The starting design is a nanobody modelled against the COX assembly mitochondrial protein of Triparma laevis.

Target: MSSAADRKDTGRDGRLNYSNQAEHALRKELSEIAKTACKENSVALGDCARKEGILVVFKCRKEKDALNSCLNVFTNEKAFEEYKQKRALELSQK

Starting nanobody: QVQLVESGGGLVQAGGSLRLSCAASGATRDVYYVTWFRQAPGKEREFVAAVVLVVSRTTYLPSVKGRFTISRDNAKNTVYLQMSSLKPEDTAVYYCGGSKSGNVDTEKYIKYWGQGTQVTVSS

This is the structural model for those sequences.
């Protein structure tokens, strides 16, 4: 991970400007990435919940922890800032 | 369509170092993880290390943790596996794979495979 001392300082001509709508769209993209990346863990928790019923809180902790660990990779502000920078680089390259 | 190309393999003496590269091209947004696997003669392919491309997270096979380091260079669309303190048991063909699934240690979820690069560690 690099710590950028300043933002991608290309002004407006080489940098994609992020409006509130654009940031909302990027957060949605990252959320969909997280859902796809953690799909198997989500299915595993769901399967466990169907098997254990009301005991899910006690019997499916491993599955819940695995899902949360997977999602935590994506559900934080550092991840979102890294994602914005990655997307800006991709869009500036045609 | 993502193409992955490994390079950097070779012959090295025990205790030595090598750096493998996995260069990605094509529709690279279709890949969330890059994973290194290895396969020794007569054995099943085994997970070695993985990195999340959108954020800086890594995972390692316990037997290589501390000796191998996976990293990425987003500008070059390239993932590296720095291997140090190499042992004869590290001898294998090393493959990089690309996937969307966080189940990176399971080869059935790998969507794109490279051709492999041979690493041979002599005693």
């Amino acid at each position: 991970m690099s710590s950028a001392a300043d933002r991608k300082d290309t002004g407006r001509d080489g940098r994609l400007n992020y409006s509130n709508q654009a940031e909302h769209a990027l957060r949605k993209e990252l959320s969909e990435i997280a859902k796809t990346a953690c799909k198997e863990n989500s299915v595993a928790l769901g399967d466990c919940a169907r098997k254990e019923g009301i005991l899910v809180v006690f019997k499916c902790r491993k599955e819940k922890d695995a899902l949360n660990s997977c999602l935590n990779v994506f559900t934080n502000e550092k991840a979102f800032e890294e994602y914005k920078q990655k997307r800006a680089l991709e869009l500036s390259q045609k | 369509q993502v193409q992955l190309v490994e390079s950097g393999g070779g012959l090295v003496q025990a205790g030595g170092s090598l750096r493998l590269s996995c260069a990605a091209s094509g529709a690279t947004r279709d890949v969330y993880y890059v994973t290194w696997f290895r396969q020794a003669p007569g054995k099943e392919r085994e997970f070695v290390a993985a990195v999340v491309l959108v954020v800086s997270r890594t995972t390692y096979l316990p037997s290589v943790k501390g000796r191998f380091t996976i990293s990425r260079d987003n500008a070059k669309n390239t993932v590296y596996l720095q291997m140090s303190s190499l042992k004869p048991e590290d001898t294998a063909v090393y493959y990089c794979g690309g996937s969307k699934s966080g189940n990176v240690d399971t080869e059935k979820y790998i969507k794109y495979w490279g051709q492999g690069t041979q690493v041979t560690v002599s005693s």

The structures and binding effects described here are computed, so they are plausible estimates rather than measurements. Residues are numbered sequentially along each chain, not by an antibody scheme.

The nanobody sits on a largely helical surface. In CDR1, Y32 rests on target I33, T36 and A37, and Y33 also meets A37. In CDR2, V52, V54, V55 and R57 cover target I33, V73, F74, A79, Y83 and K86. In CDR3, S101 hydrogen-bonds to target E40, Y109 lies against that glutamate, and G102 forms a backbone hydrogen bond with target A37. Framework R72 makes a salt bridge with target E82.

## Variant 1: position 101

The substitution S to R at position 101 replaces the serine that hydrogen-bonds to target E40. It is predicted to impair binding. The arginine forms a salt bridge with E40 and touches target A37, but also approaches target K39. Repulsion from that lysine, or the added bulk, may outweigh the new ion pair.

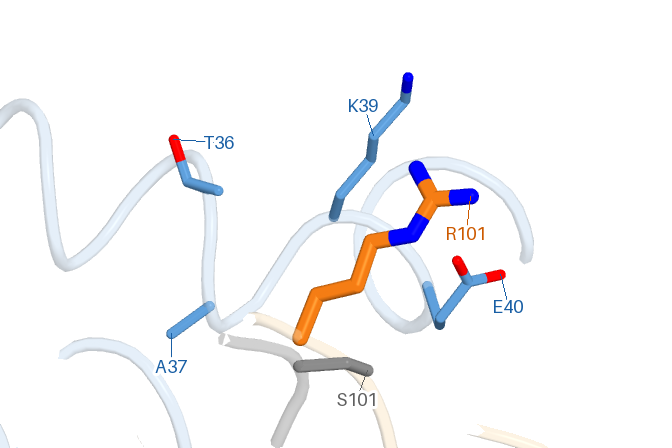
S to R at position 101 beside target A37, K39 and E40, with the old side chain gray, the new one orange and target residues blue. Throughout, dashed lines are the polar contacts of just the one model drawn; the text counts only contacts that most of the models share.

## Variant 2: position 109

Y to E at position 109 exchanges the ring lying against target E40 for a carboxylate. The change is predicted to be strongly deleterious, and no reliable binding pose emerges. Lost packing and two neighboring negative charges are the likely causes.

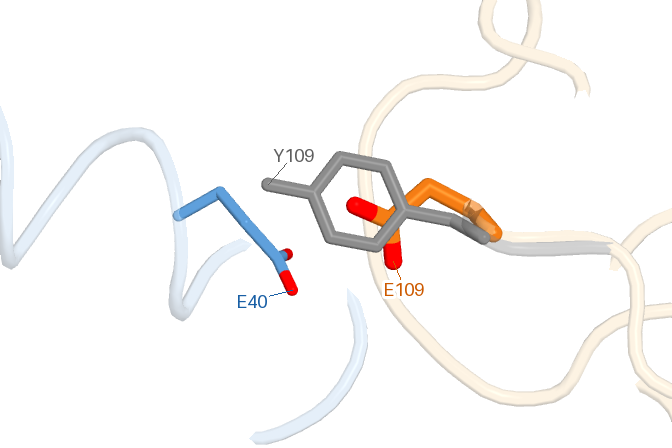
Y to E at position 109, overlaid on the earlier pose, with target E40.

## Variant 3: positions 32 and 101

Y to R at position 32 is paired with S to G at position 101. The tyrosine covers target I33, T36 and A37, and the serine bonds to target E40. Together they are predicted to impair binding severely, leaving the pose uncertain. Both anchors are disturbed, so the blame cannot be divided.

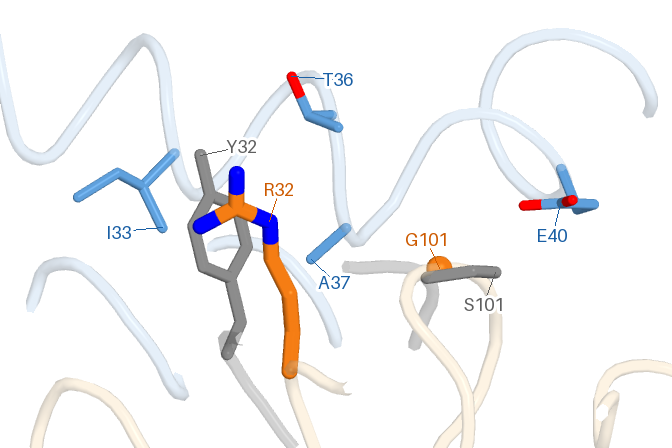
Y to R at position 32 and S to G at position 101, with target I33, T36, A37 and E40.

## Variant 4: positions 32 and 56

Here Y to Q at position 32 accompanies S to E at position 56, where the binder's backbone hydrogen-bonds to target E82. This pair is predicted to be highly deleterious, and the model cannot place the nanobody confidently. Glutamine may cover target I33 less well than the ring does, and the new glutamate may repel E82.

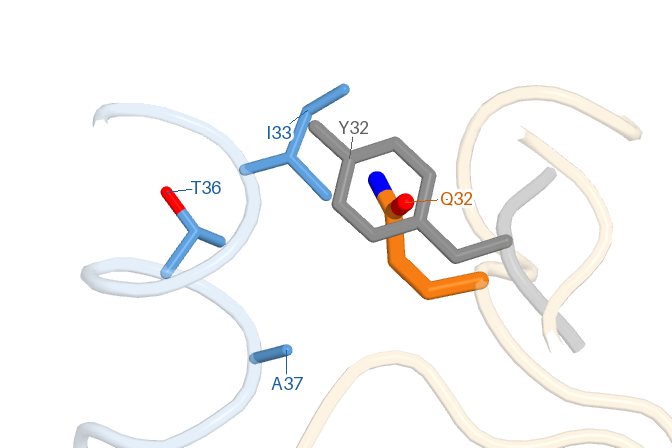
Y to Q at position 32, with target I33, T36 and A37.

## Variant 5: positions 101 and 102

S to K at position 101 and G to S at position 102 alter the residues bonded to target E40 and A37, respectively. A large loss of binding is predicted, with no dependable pose. Two larger residues may crowd this close approach to the helix, although neither is tested alone.

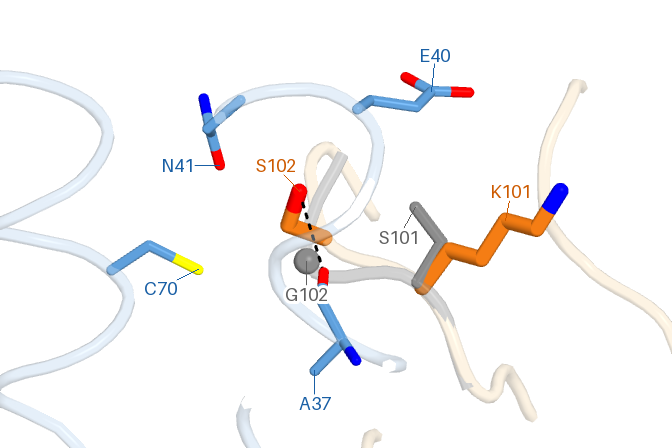
S to K at position 101 and G to S at position 102, with target A37, E40 and N41.

## Variant 6: positions 53 and 56

L to I at position 53 changes a residue that only grazes target K86, while S to G at position 56 changes the backbone partner of target E82. The combination is predicted to improve binding and becomes the best design so far.

I53 still just brushes K86, and G56 makes no lasting contact. The gains lie elsewhere: framework N74 and A75 now meet target K86 and L89, and binder S101 touches target A37. CDR2 may settle differently and bring the framework closer, but neither substitution can be credited alone.

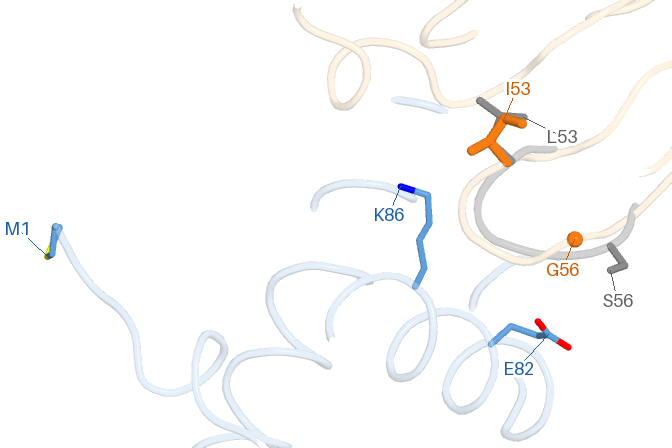
L to I at position 53 and S to G at position 56, with target E82 and K86.

## Variant 7: position 53

I to D at position 53 puts an acid in place of the side chain skimming target K86. Although the charges look complementary, this is predicted to impair binding greatly, and no convincing pose is found. So light a contact explains little; a hydrophobic residue may be needed to support the loop itself.

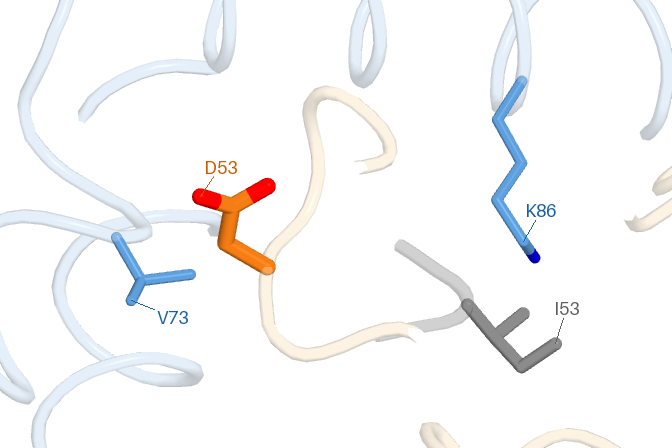
I to D at position 53, overlaid on the earlier pose, with target V73 and K86.

## Variant 8: position 55

The valine replaced by V to K at position 55 nestles against target F74 and A79. The lysine is predicted to be very deleterious, and the complex loses a well-defined arrangement. A long, charged side chain probably fits this nonpolar spot poorly.

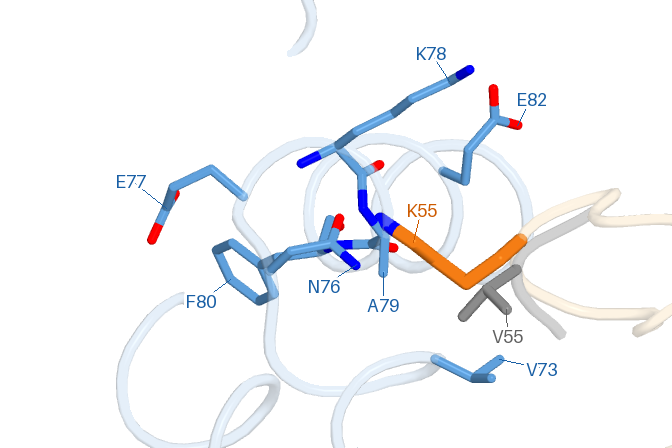
V to K at position 55, overlaid on the earlier pose, with target V73, A79 and E82.

## Variant 9: position 54

V to T at position 54 swaps a methyl for a hydroxyl in a side chain touching target I33 and F74. The substitution is predicted to impair binding. Threonine keeps I33 and meets target Y83 in place of F74, while binder V52 loses target V73. As the shape hardly changes, the likely cost is a polar group in hydrophobic surroundings.

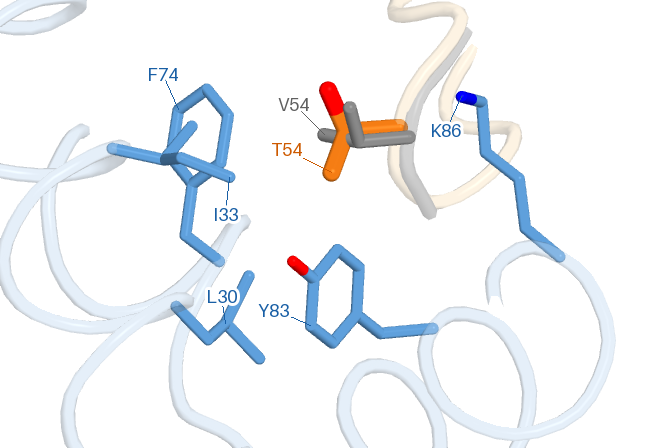
V to T at position 54, with target I33, F74 and Y83.

## Variant 10: positions 32 and 33

Y to L at position 32 and Y to I at position 33 make both CDR1 tyrosines aliphatic. The first spans target I33, T36 and A37, and the second touches A37. Predicted binding falls sharply, and no trustworthy pose remains. Hydrophobicity alone seems insufficient; at least one position probably needs a broad, flat ring.

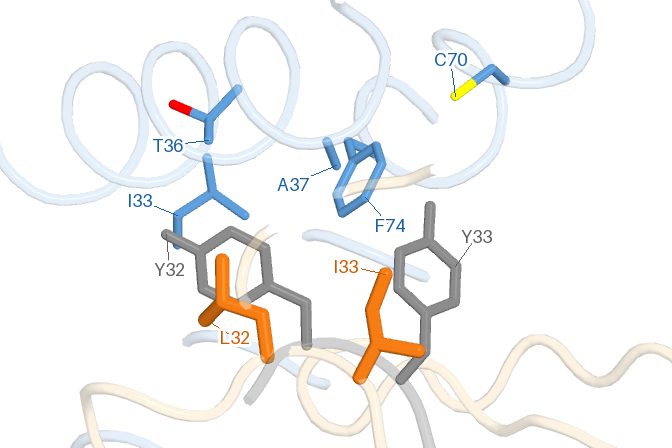
Y to L at position 32 and Y to I at position 33, with target I33, T36 and A37.

## Variant 11: position 103

N to D at position 103 adds a charge to a residue in marginal contact with target N41. This is predicted to be strongly deleterious. The aspartate finds no stable partner, and binder V54 shifts from target F74 to Y83. These changes hardly explain so large an effect, though repulsion from target E40 is possible.

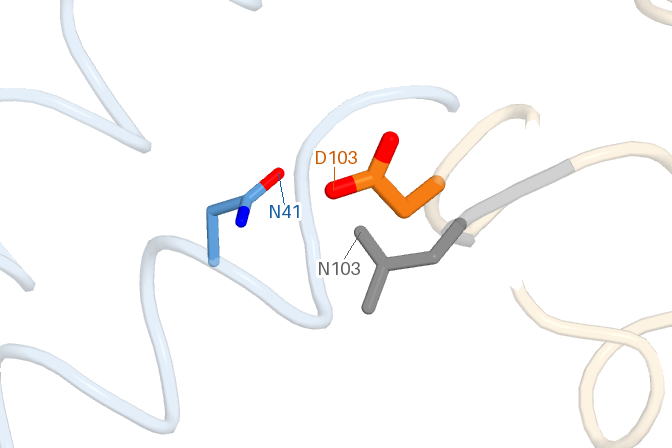
N to D at position 103, with target N41.

## Variant 12: position 33

Y to F at position 33 removes the hydroxyl from the ring resting on target A37. It is predicted to be beneficial, and this variant takes over as the best design so far. F33 retains A37, binder Y32 and S101 lose it, and binder V54 gains target Y83. Phenylalanine plausibly preserves the packing without the cost of burying a hydroxyl.

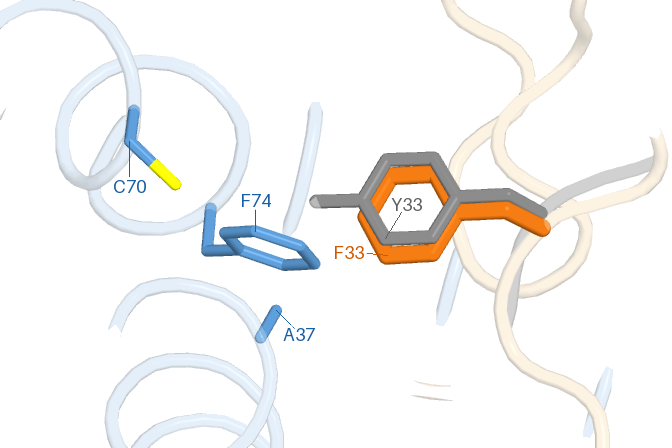
Y to F at position 33, with target A37, C70 and F74.

## Variant 13: position 102

G to A at position 102 adds a methyl to the residue whose backbone bonds to that of target A37. The change is predicted to be neutral, and glycine stays. The hydrogen bond survives, as it needs no side chain, and the methyl apparently fits without contributing.

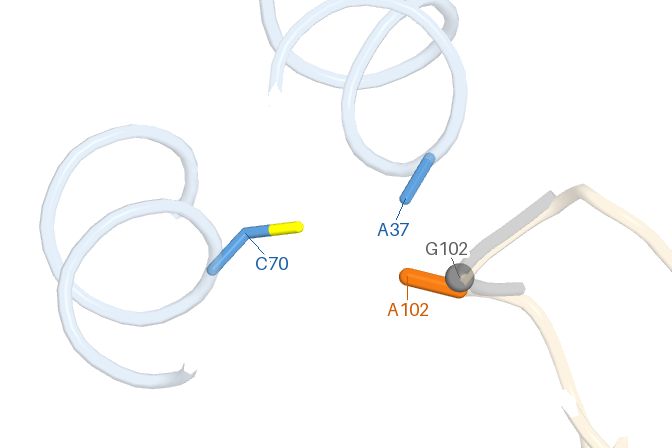
G to A at position 102, with target A37 and C70.

## Variant 14: position 101

S to R at position 101 now replaces the hydrogen-bond partner of target E40 in a design carrying I53, G56 and F33. It is again predicted to impair binding. This time the arginine makes no salt bridge and lies against target K39, apparently trading a favorable bond for like-charge repulsion.

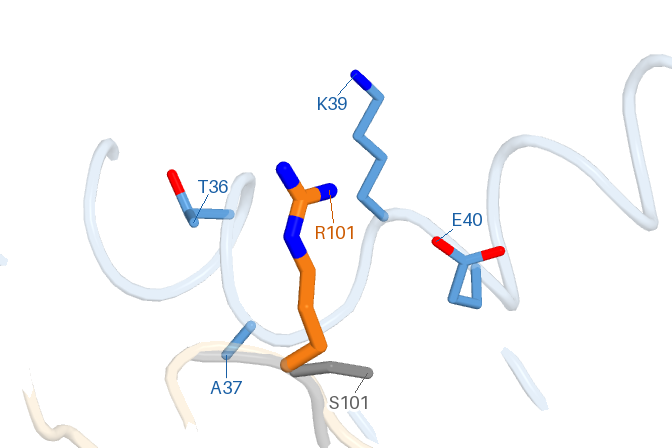
S to R at position 101, with target A37, K39 and E40.

## Variant 15: position 52

V to N at position 52 introduces an amide where valine contacts target V73 and F74. The substitution is predicted to improve binding and is carried forward in the best design so far. N52 keeps only F74, and binder V54 loses its own contact with that residue. The contacts do not account for the gain; asparagine might favor the loop's bound shape.

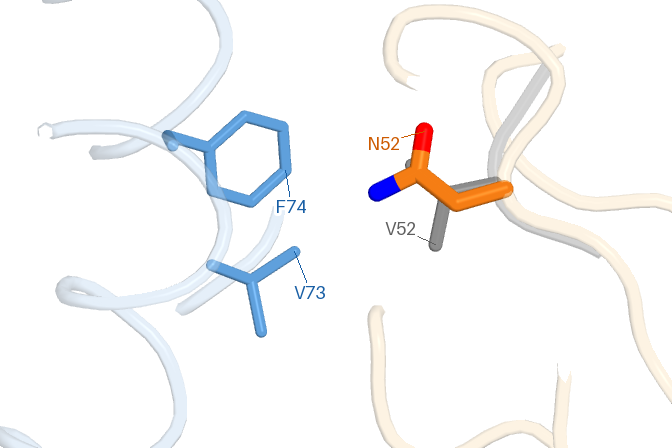
V to N at position 52, with target V73 and F74.

## Variant 16: position 101

S to G at position 101, on its own, removes the side chain that bonds to target E40. The effect is predicted to be severely deleterious. Glycine only grazes target A37. Binder Y32 regains A37, but binder R29 loses a salt bridge to target E90, and binder N52 and A75 lose target F74 and L89. Such distant losses suggest that the serine helps orient the whole nanobody.

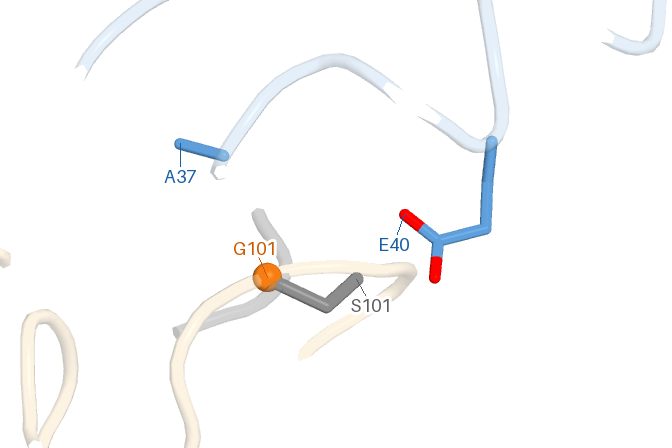
S to G at position 101, with target A37 and E40.

## Variant 17: positions 54 and 55

V to S at position 54 comes with V to I at position 55. The first valine touches target I33 and Y83, and the second touches target A79. The pair is predicted to impair binding heavily, with no reliable pose. A polar residue at 54 is a likely contributor, given the threonine result, but the larger isoleucine may also matter.

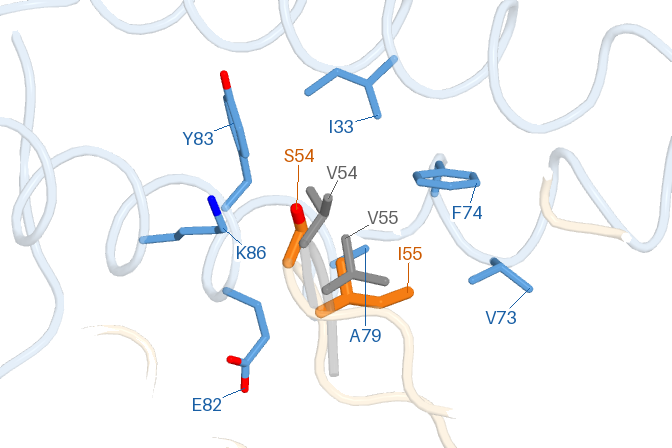
V to S at position 54 and V to I at position 55, overlaid on the earlier pose, with target I33, A79 and Y83.

## What the predictions favor

Variant 15 is the best design overall. It carries F33, N52, I53 and G56, has a confidently modelled interface, and is predicted to bind far better than the starting design.

Final nanobody: QVQLVESGGGLVQAGGSLRLSCAASGATRDVYFVTWFRQAPGKEREFVAAVNIVVGRTTYLPSVKGRFTISRDNAKNTVYLQMSSLKPEDTAVYYCGGSKSGNVDTEKYIKYWGQGTQVTVSS

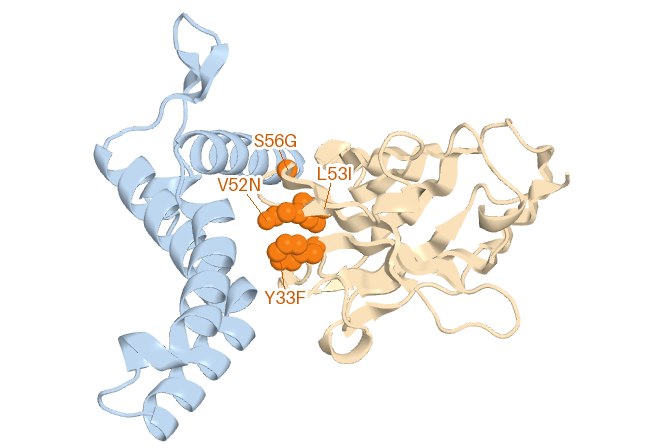
The final complex, with the target pale blue, the binder pale orange and side chains that differ from the start as orange spheres.

Over target I33, T36 and A37, the predictions favor aromatic residues: tyrosine at binder position 32, though it is never changed alone, and phenylalanine at 33. The patch formed by target I33, F74, A79 and Y83 suits compact, nonpolar valines at 54 and 55, with asparagine preferred to valine at 52. Isoleucine at 53 and glycine at 56 are favored as a pair.

Around target E40, the preference is for serine at 101 to make the hydrogen bond, tyrosine at 109 for packing, and glycine or alanine at 102 for the backbone bond to A37. Binder R29 and R72 form salt bridges with target E90 and E82, and framework N74 and A75 extend the interface to target K86, L89 and Q93, although none of these binder positions is varied.

The predictions argue against acids at 53, 103 and 109, lysine at 55, a hydroxyl at 54, and either arginine or glycine at 101. On this target, a nearby opposite charge is not reason enough to give up a small, well-placed hydrogen bond or a hydrophobic side chain.